Fitting an antibody to a helical face of an Hpt domain

This site mixes aromatic rings and a methionine with acidic, basic and neutral polar side chains, nearly all on helices. A binder has to cover the greasy parts while giving the polar groups partners to replace the water they lose. The target is an Hpt domain-containing protein from an uncultured Blautia species, and the binder is an antibody Fv.

Target sequence: MTLEELYQEIGGNYHDIQERLRKEERIQKFVLLFLKDNSYQDFIQAMENGNTEEAFRVIHTLKGACMNLSFDALYQVSSEITEAIWYGKRT

Starting antibody: VH: EVQLVESGGGLVQPGGSLRLSCAASEITFSKYVMRWVRQAPGKGLEWVSDINHQGNTYYADSVKGRFSISRDNSKNTMYLQMSDLRAEDTAVYYCARDTRSSPNDKGVWGQGTTVTVSS VL: DIQMTQSPASLSASVGDRVTISCQASQDVSYEVNWYQHKPGRAPKLLIFDARLLQTGVPSRFSGSGSGTHFTLTISSLQPEDIATYYCLQGWSGNRTFGGGTKVEIK

The predicted pose of the binder on its target:
Amino acid sequence: MTLEELYQEIGGNYHDIQERLRKEERIQKFVLLFLKDNSYQDFIQAMENGNTEEAFRVIHTLKGACMNLSFDALYQVSSEITEAIWYGKRT
Amino acid sequence: EVQLVESGGGLVQPGGSLRLSCAASEITFSKYVMRWVRQAPGKGLEWVSDINHQGNTYYADSVKGRFSISRDNSKNTMYLQMSDLRAEDTAVYYCARDTRSSPNDKGVWGQGTTVTVSS
Amino acid sequence: DIQMTQSPASLSASVGDRVTISCQASQDVSYEVNWYQHKPGRAPKLLIFDARLLQTGVPSRFSGSGSGTHFTLTISSLQPEDIATYYCLQGWSGNRTFGGGTKVEIK
Repeated sequence: MTLEELYQEIGGNYHDIQERLRKEERIQKFVLLFLKDNSYQDFIQAMENGNTEEAFRVIHTLKGACMNLSFDALYQVSSEITEAIWYGKRT
Repeated sequence: EVQLVESGGGLVQPGGSLRLSCAASEITFSKYVMRWVRQAPGKGLEWVSDINHQGNTYYADSVKGRFSISRDNSKNTMYLQMSDLRAEDTAVYYCARDTRSSPNDKGVWGQGTTVTVSS
Repeated sequence: DIQMTQSPASLSASVGDRVTISCQASQDVSYEVNWYQHKPGRAPKLLIFDARLLQTGVPSRFSGSGSGTHFTLTISSLQPEDIATYYCLQGWSGNRTFGGGTKVEIK
């Protein structure tokens, strides 16, 4: 599976990441680092424990990573989750 | 296309009241954080108030206790009830959507309505 | 409140020039900064959100960068239609805060 095919499967923007990072090796490196990350599990665990501060920290960081990798679909989902927690936490 | 239209501006004496309305053209209004921003003559943009999708409200210190934001999702309309108006409240008032909850077209603003507070 | 200090307050540049506007936050706001363009007699327009993401329909000559406390808006090749006042907005705290604005003119 090529990087372009991966981006298509996950609803990402391959053109955007190519323009920003230029080299496929760099894109591949950051994608692999993202795949090793446990952010989803950490988010679920924080929510189950009622630790909304940690849940916010995790999902907000995940949103930023999706932005940096041009994972547009995941960025949108993580943004919506961040917003749902944001007002409940920060008010 | 999504449009926001403000109304209810006008001339009012100090200490008076006005209610501004912001009508949205889209059926997904209930999903968005909505916002009022104002610009006084010769000044920059100033955030006034937000209301989230759950009805929680937030106010700039300059208007807290005098202004009340609300929404009616069945009418796709947000309101700003302004009370105890002062000369420094003279401004063009814009309504807008917050960017964080919108998947597309995140930068929707109204054209503004003018409030003038003068004796 | 988090203060957003914007500089310069005004600038004048030629068509085709690269223009950079900066915004400094009084505390860490992560990537939660938006940039707006405001032309007299018109509604404000979102250009950049989350520090660097380009809003749909905004020309690619606009770009944003930064995180933490220092943010920039760049116009890579200034055009006549870019005459406007530009504002940053932090969205990190519950009380949002605009910068003071940067007026951009063509000389």

Every structure and outcome here is a prediction, and none rests on a binding measurement. Numbering runs sequentially along each chain. Antibody residues are marked HC (heavy chain) or LC (light chain), and unmarked residues belong to the target. Each design is made from the template, the best design so far, and compared with it.

What does HC R100S do in CDR-H3? It is predicted to be very damaging. The template's arginine forms a salt bridge with E83, lies against W86 and hydrogen-bonds through its backbone to S79. Serine lacks both the charge and the reach for the first two contacts, which may explain why the variant has no reliable modelled placement.

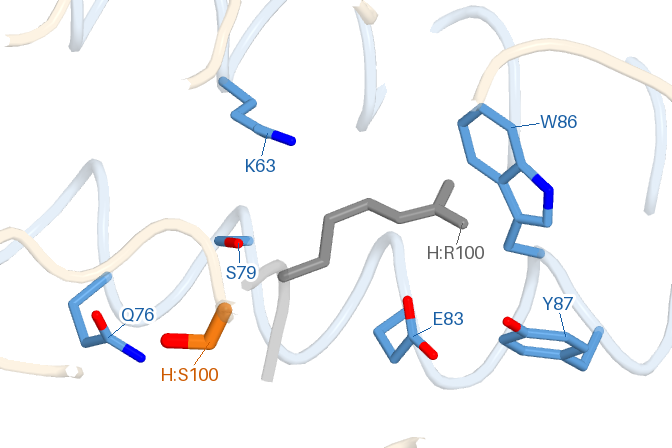
HC R100S overlaid on the template's pose near S79, E83 and W86, with the old side chain gray, the new one orange and target residues blue. Each close-up shows one of several predicted models, with close polar atoms joined by dashes; the text goes by what most predictions agree on, which may be fewer bonds.

How does LC L53F fare in CDR-L2? It ranks far worse. Leucine nestles against M67 and Y75, whereas the phenylalanine design finds no dependable pose. Both residues are hydrophobic, so the likely trouble is the size and flat shape of the ring.

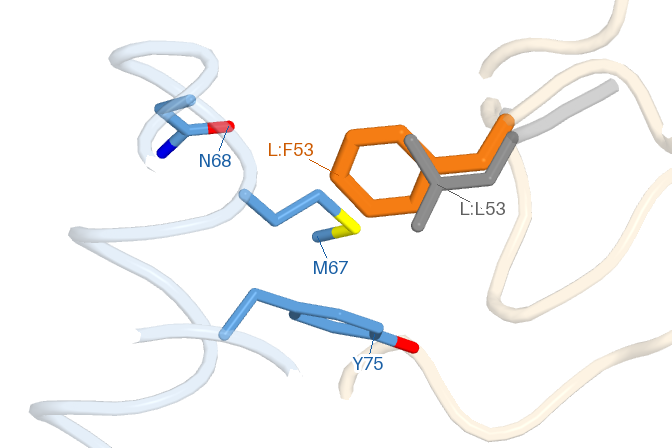
LC L53F overlaid on the template's pose, with M67, N68 and Y75.

What happens with HC R100H + LC Y31P? The pair brings a large predicted loss. In CDR-L1, LC Y31 rests against H60, K63, G64 and M67, and hydrogen-bonds to H60 and the backbone of H60 and G64. Proline has no aromatic ring or hydroxyl, and histidine, short and mostly neutral, is a doubtful partner for E83. The placement becomes uncertain, and either swap could be responsible.

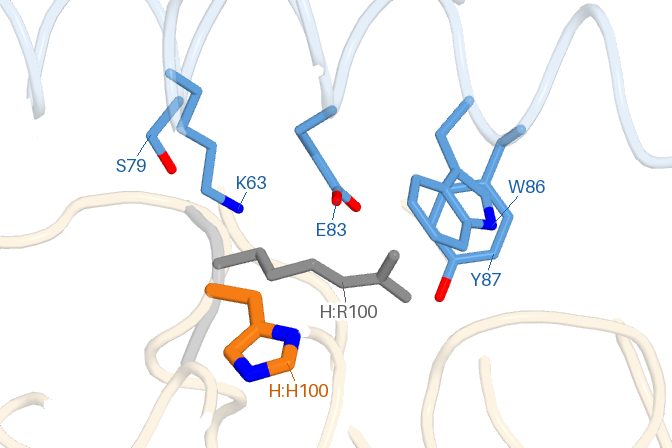
HC R100H overlaid on the template's pose, with S79, E83 and W86.

What is the effect of HC S102L in CDR-H3? It is expected to reduce affinity. The serine only grazes Q76, and the variant has no trustworthy pose. Leucine may suit this polar spot poorly or disturb the loop, but so faint a contact does not settle the cause.

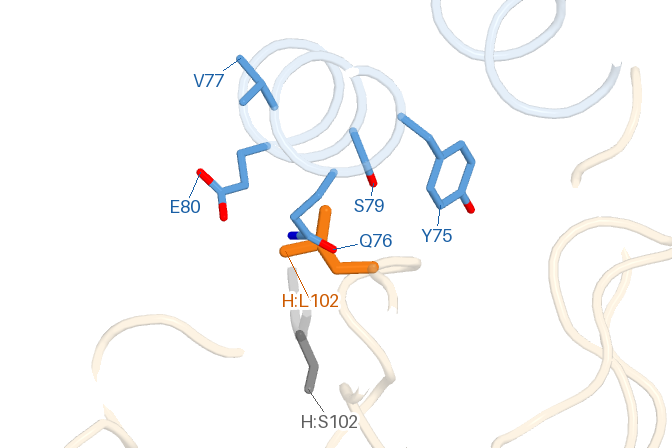
HC S102L overlaid on the template's pose, with Y75, Q76 and S79.

How does LC S30D + LC F49L compare? This design ranks worse. LC S30, in CDR-L1, just brushes H60, while the framework residue LC F49 leans on Y75. The swaps add a negative charge and remove an aromatic ring, but without a reliable pose or separate designs their effects cannot be disentangled.

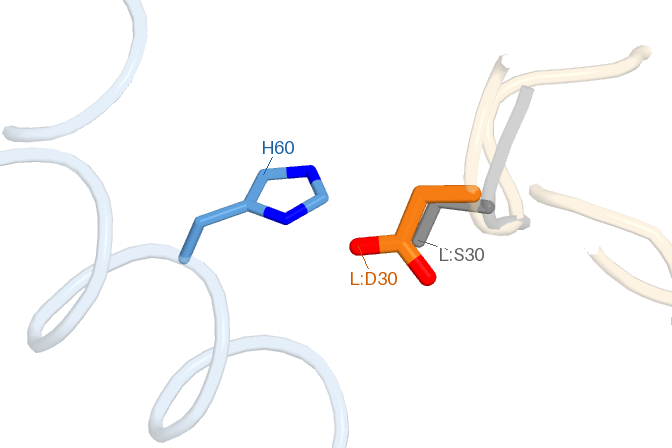
LC S30D beside H60.

What follows from LC G91M in CDR-L3? Binding is predicted to be much weaker. Glycine hardly reaches W86, and the methionine design cannot be placed with confidence. Target contacts explain little here, though a long side chain might crowd the antibody's own loops.

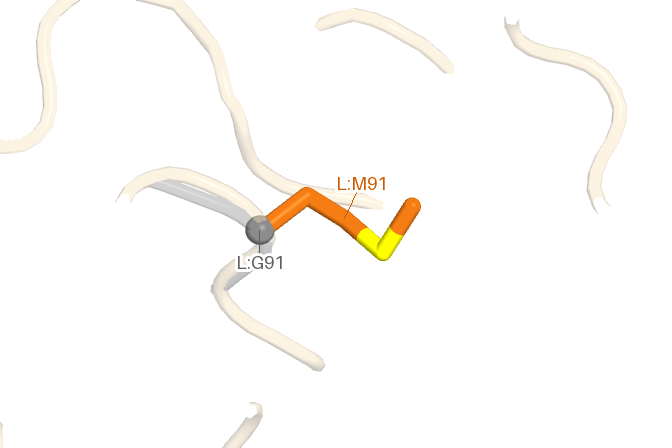
LC G91M overlaid on the template's pose, with no target residue close enough to draw.

And LC G91T at the same position? It ranks worse, though by less than methionine, and its pose is also uncertain. Since both replacements lose ground, the loop may need glycine's small size or backbone freedom more than its faint contact with W86. The starting antibody remains the template.

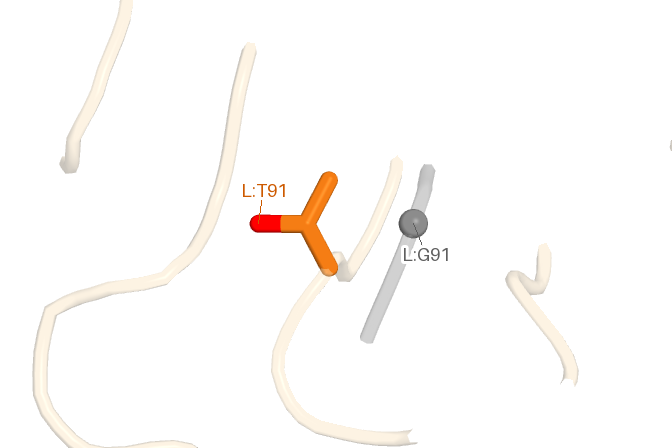
LC G91T, with no target residue close enough to draw.

What does HC N52A do in CDR-H2? It is predicted to be advantageous, and the design becomes the template. Alanine sits against Y87 as asparagine did, while LC R52 stops packing against M67. These contacts do not explain the gain, although a methyl group may be easier than an amide to bury beside an aromatic ring.

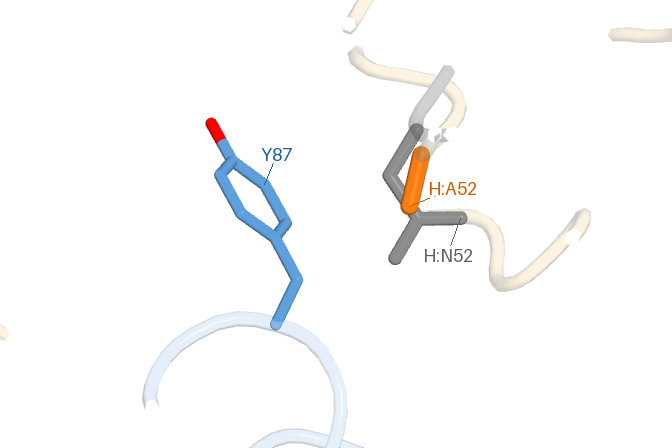
HC N52A beside Y87.

How does HC P103L + HC N104Y fare in CDR-H3? It is predicted to bind more tightly, and both swaps are carried forward. Neither old residue holds a steady target contact in the template. The leucine now lies against D72 and Y75 and makes a backbone hydrogen bond to Q76, while the tyrosine covers Q76 and HC S102 stops packing there. The added coverage plausibly helps, but the credit belongs to the pair.

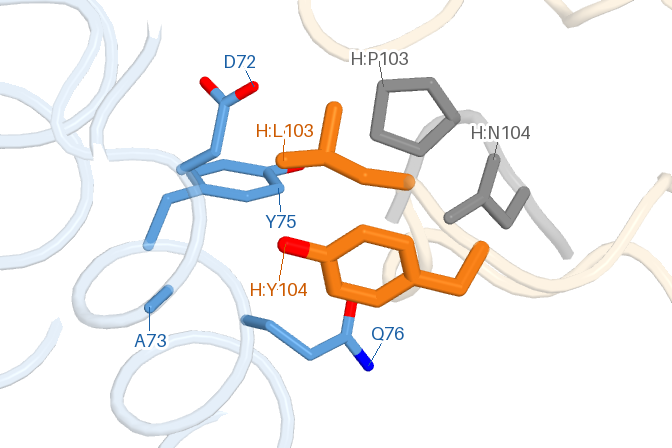
HC P103L + HC N104Y, with D72, A73, Y75 and Q76.

What comes of HC R100G + HC Y104F? The predicted loss is large. In this template HC R100 only skims Y75, S79 and E83, and HC Y104 lies on Q76. Removing the arginine side chain and the tyrosine hydroxyl leaves no dependable pose. Glycine may loosen CDR-H3, but neither swap is tested alone.

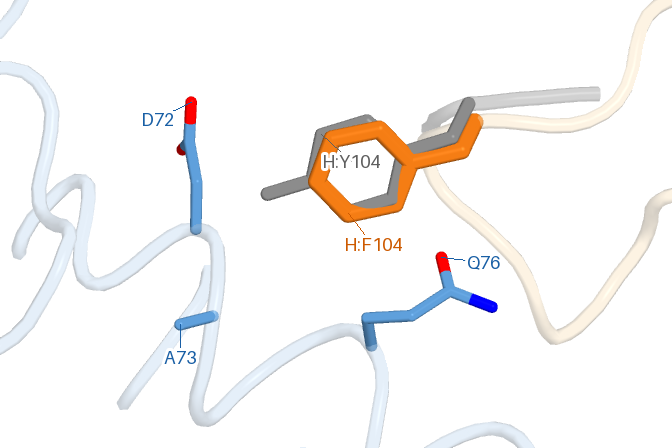
HC Y104F overlaid on the template's pose, with D72, A73 and Q76.

What about HC Y58Q + HC Y104F? It ranks far worse. In CDR-H2, HC Y58 packs against Y87 and R90 and hydrogen-bonds to the Y87 backbone. Glutamine touches W86 and Y87 but loses that bond and the R90 contact. The phenylalanine still covers Q76, and LC D50 loses its contact with M67. A polar amide beside two rings could be costly, as could the missing hydroxyl at HC 104.

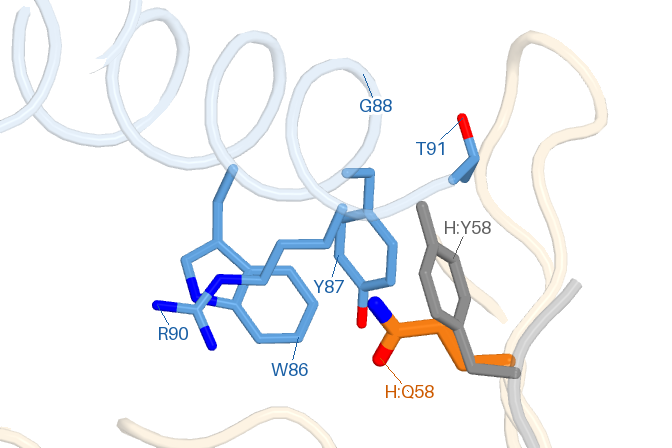
HC Y58Q, with W86, Y87 and R90.

What is the effect of LC Y31V on its own? It is expected to reduce affinity sharply. Valine is too short to span the patch from H60 to M67 and has no hydroxyl for hydrogen bonding. No reliable pose emerges, which suggests that the tyrosine anchors the light chain.

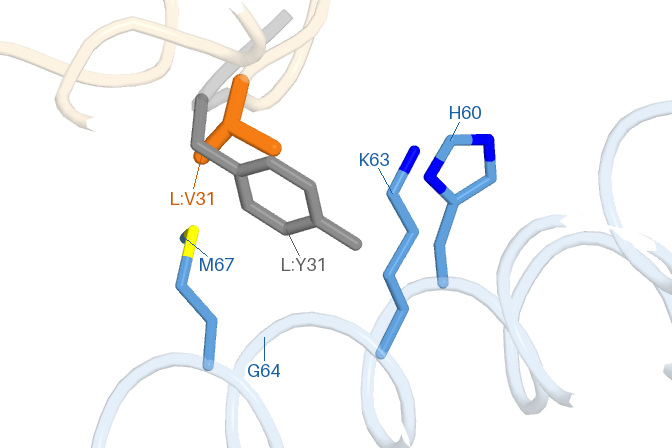
LC Y31V, with H60, K63, G64 and M67.

How does HC S102Y + HC L103K compare? It is predicted to be very damaging. The tyrosine trades serine's hydrogen bond to Q76 for packing against Y75. The lysine gains a salt bridge with D72 but gives up leucine's packing and its backbone bond to Q76. HC Y104 also leaves Q76, and HC D98 comes close to the like-charged E83. The new contacts apparently cannot make up for a loop that has lost its hold on Q76.

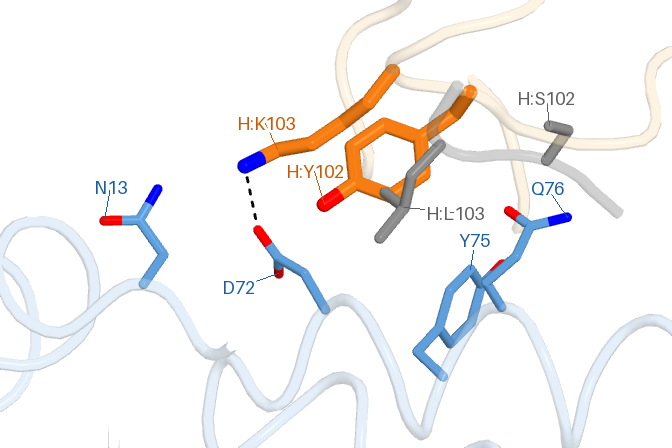
HC S102Y + HC L103K, with D72, Y75 and Q76.

What happens with HC R100L + HC Y104I? The design ranks far worse. Aliphatic side chains replace the arginine near E83 and the ring over Q76, and the placement becomes uncertain. They may suit this polar stretch poorly, though their separate effects are unknown.

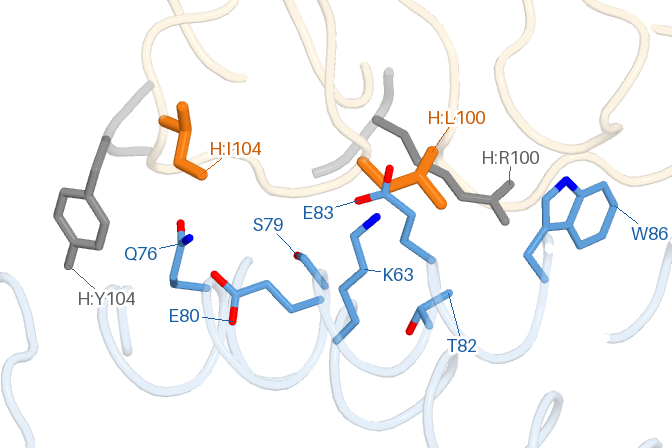
HC R100L + HC Y104I, with Q76, S79, E83 and W86.

What does HC Y58L + LC G94T do? It brings a predicted gain, and both swaps are kept. Leucine packs against W86 and Y87, giving up tyrosine's R90 contact and its bond to the Y87 backbone. In CDR-L3, threonine reaches R90, where glycine only brushed W86. HC N56 also shifts from bonding with the Y87 backbone to packing against that residue. Glutamine at HC 58 touched the same two rings, so leucine's hydrophobicity may matter, but the two designs also differ in their second swap.

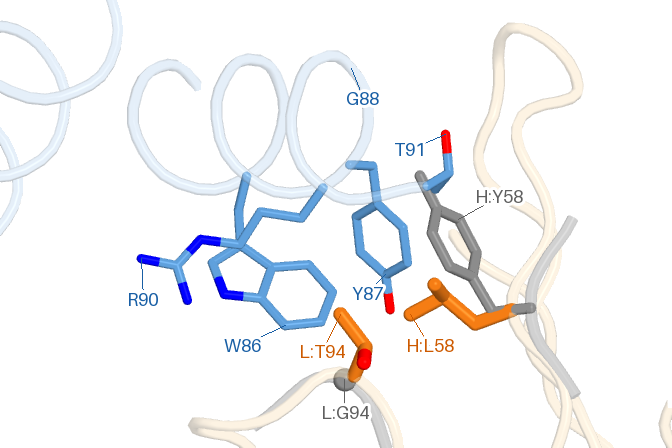
HC Y58L + LC G94T, with W86, Y87 and R90.

This last design is the best overall and ranks far better than the start, with a confidently predicted interface. It carries HC N52A + HC Y58L + HC P103L + HC N104Y + LC G94T.

Final antibody: VH: EVQLVESGGGLVQPGGSLRLSCAASEITFSKYVMRWVRQAPGKGLEWVSDIAHQGNTLYADSVKGRFSISRDNSKNTMYLQMSDLRAEDTAVYYCARDTRSSLYDKGVWGQGTTVTVSS VL: DIQMTQSPASLSASVGDRVTISCQASQDVSYEVNWYQHKPGRAPKLLIFDARLLQTGVPSRFSGSGSGTHFTLTISSLQPEDIATYYCLQGWSTNRTFGGGTKVEIK

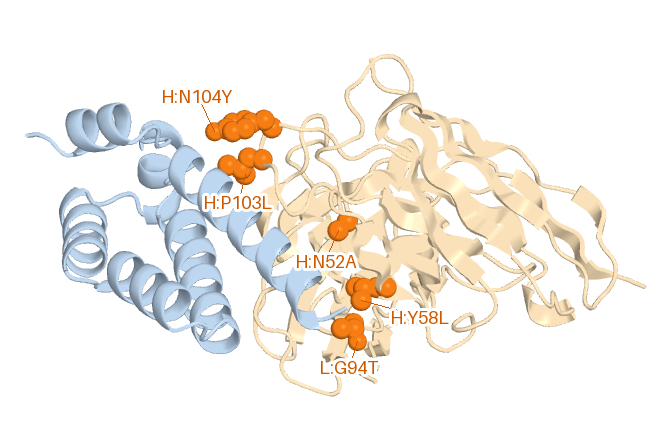
The final complex, with the target pale blue, the antibody pale orange and the side chains that differ from the start shown as orange spheres.

Around H60, K63 and M67, the predictions favor a tyrosine at LC 31 that both packs and hydrogen-bonds, and a leucine at LC 53 against M67 and Y75. The final model also pairs K63 with the acidic LC E32 and LC D50, and sets LC W92 against F56 and H60, though these residues are never varied. Around W86 and Y87, the favored combination is nonpolar alanine at HC 52 and leucine at HC 58, with threonine at LC 94 reaching R90, while HC D50 and LC R96 hydrogen-bond to Y87.

Along the helix from D72 to E83, the predictions favor leucine at HC 103 together with tyrosine at HC 104, a small serine at HC 102, and backbone hydrogen bonds to Q76 and S79. They also favor keeping HC R100: every design that replaces it ranks far worse, although its final contact is only a backbone bond to S79. They disfavor a side chain at LC 91, a phenylalanine at LC 53, a small residue at LC 31, and trading the hold on Q76 for a salt bridge to D72.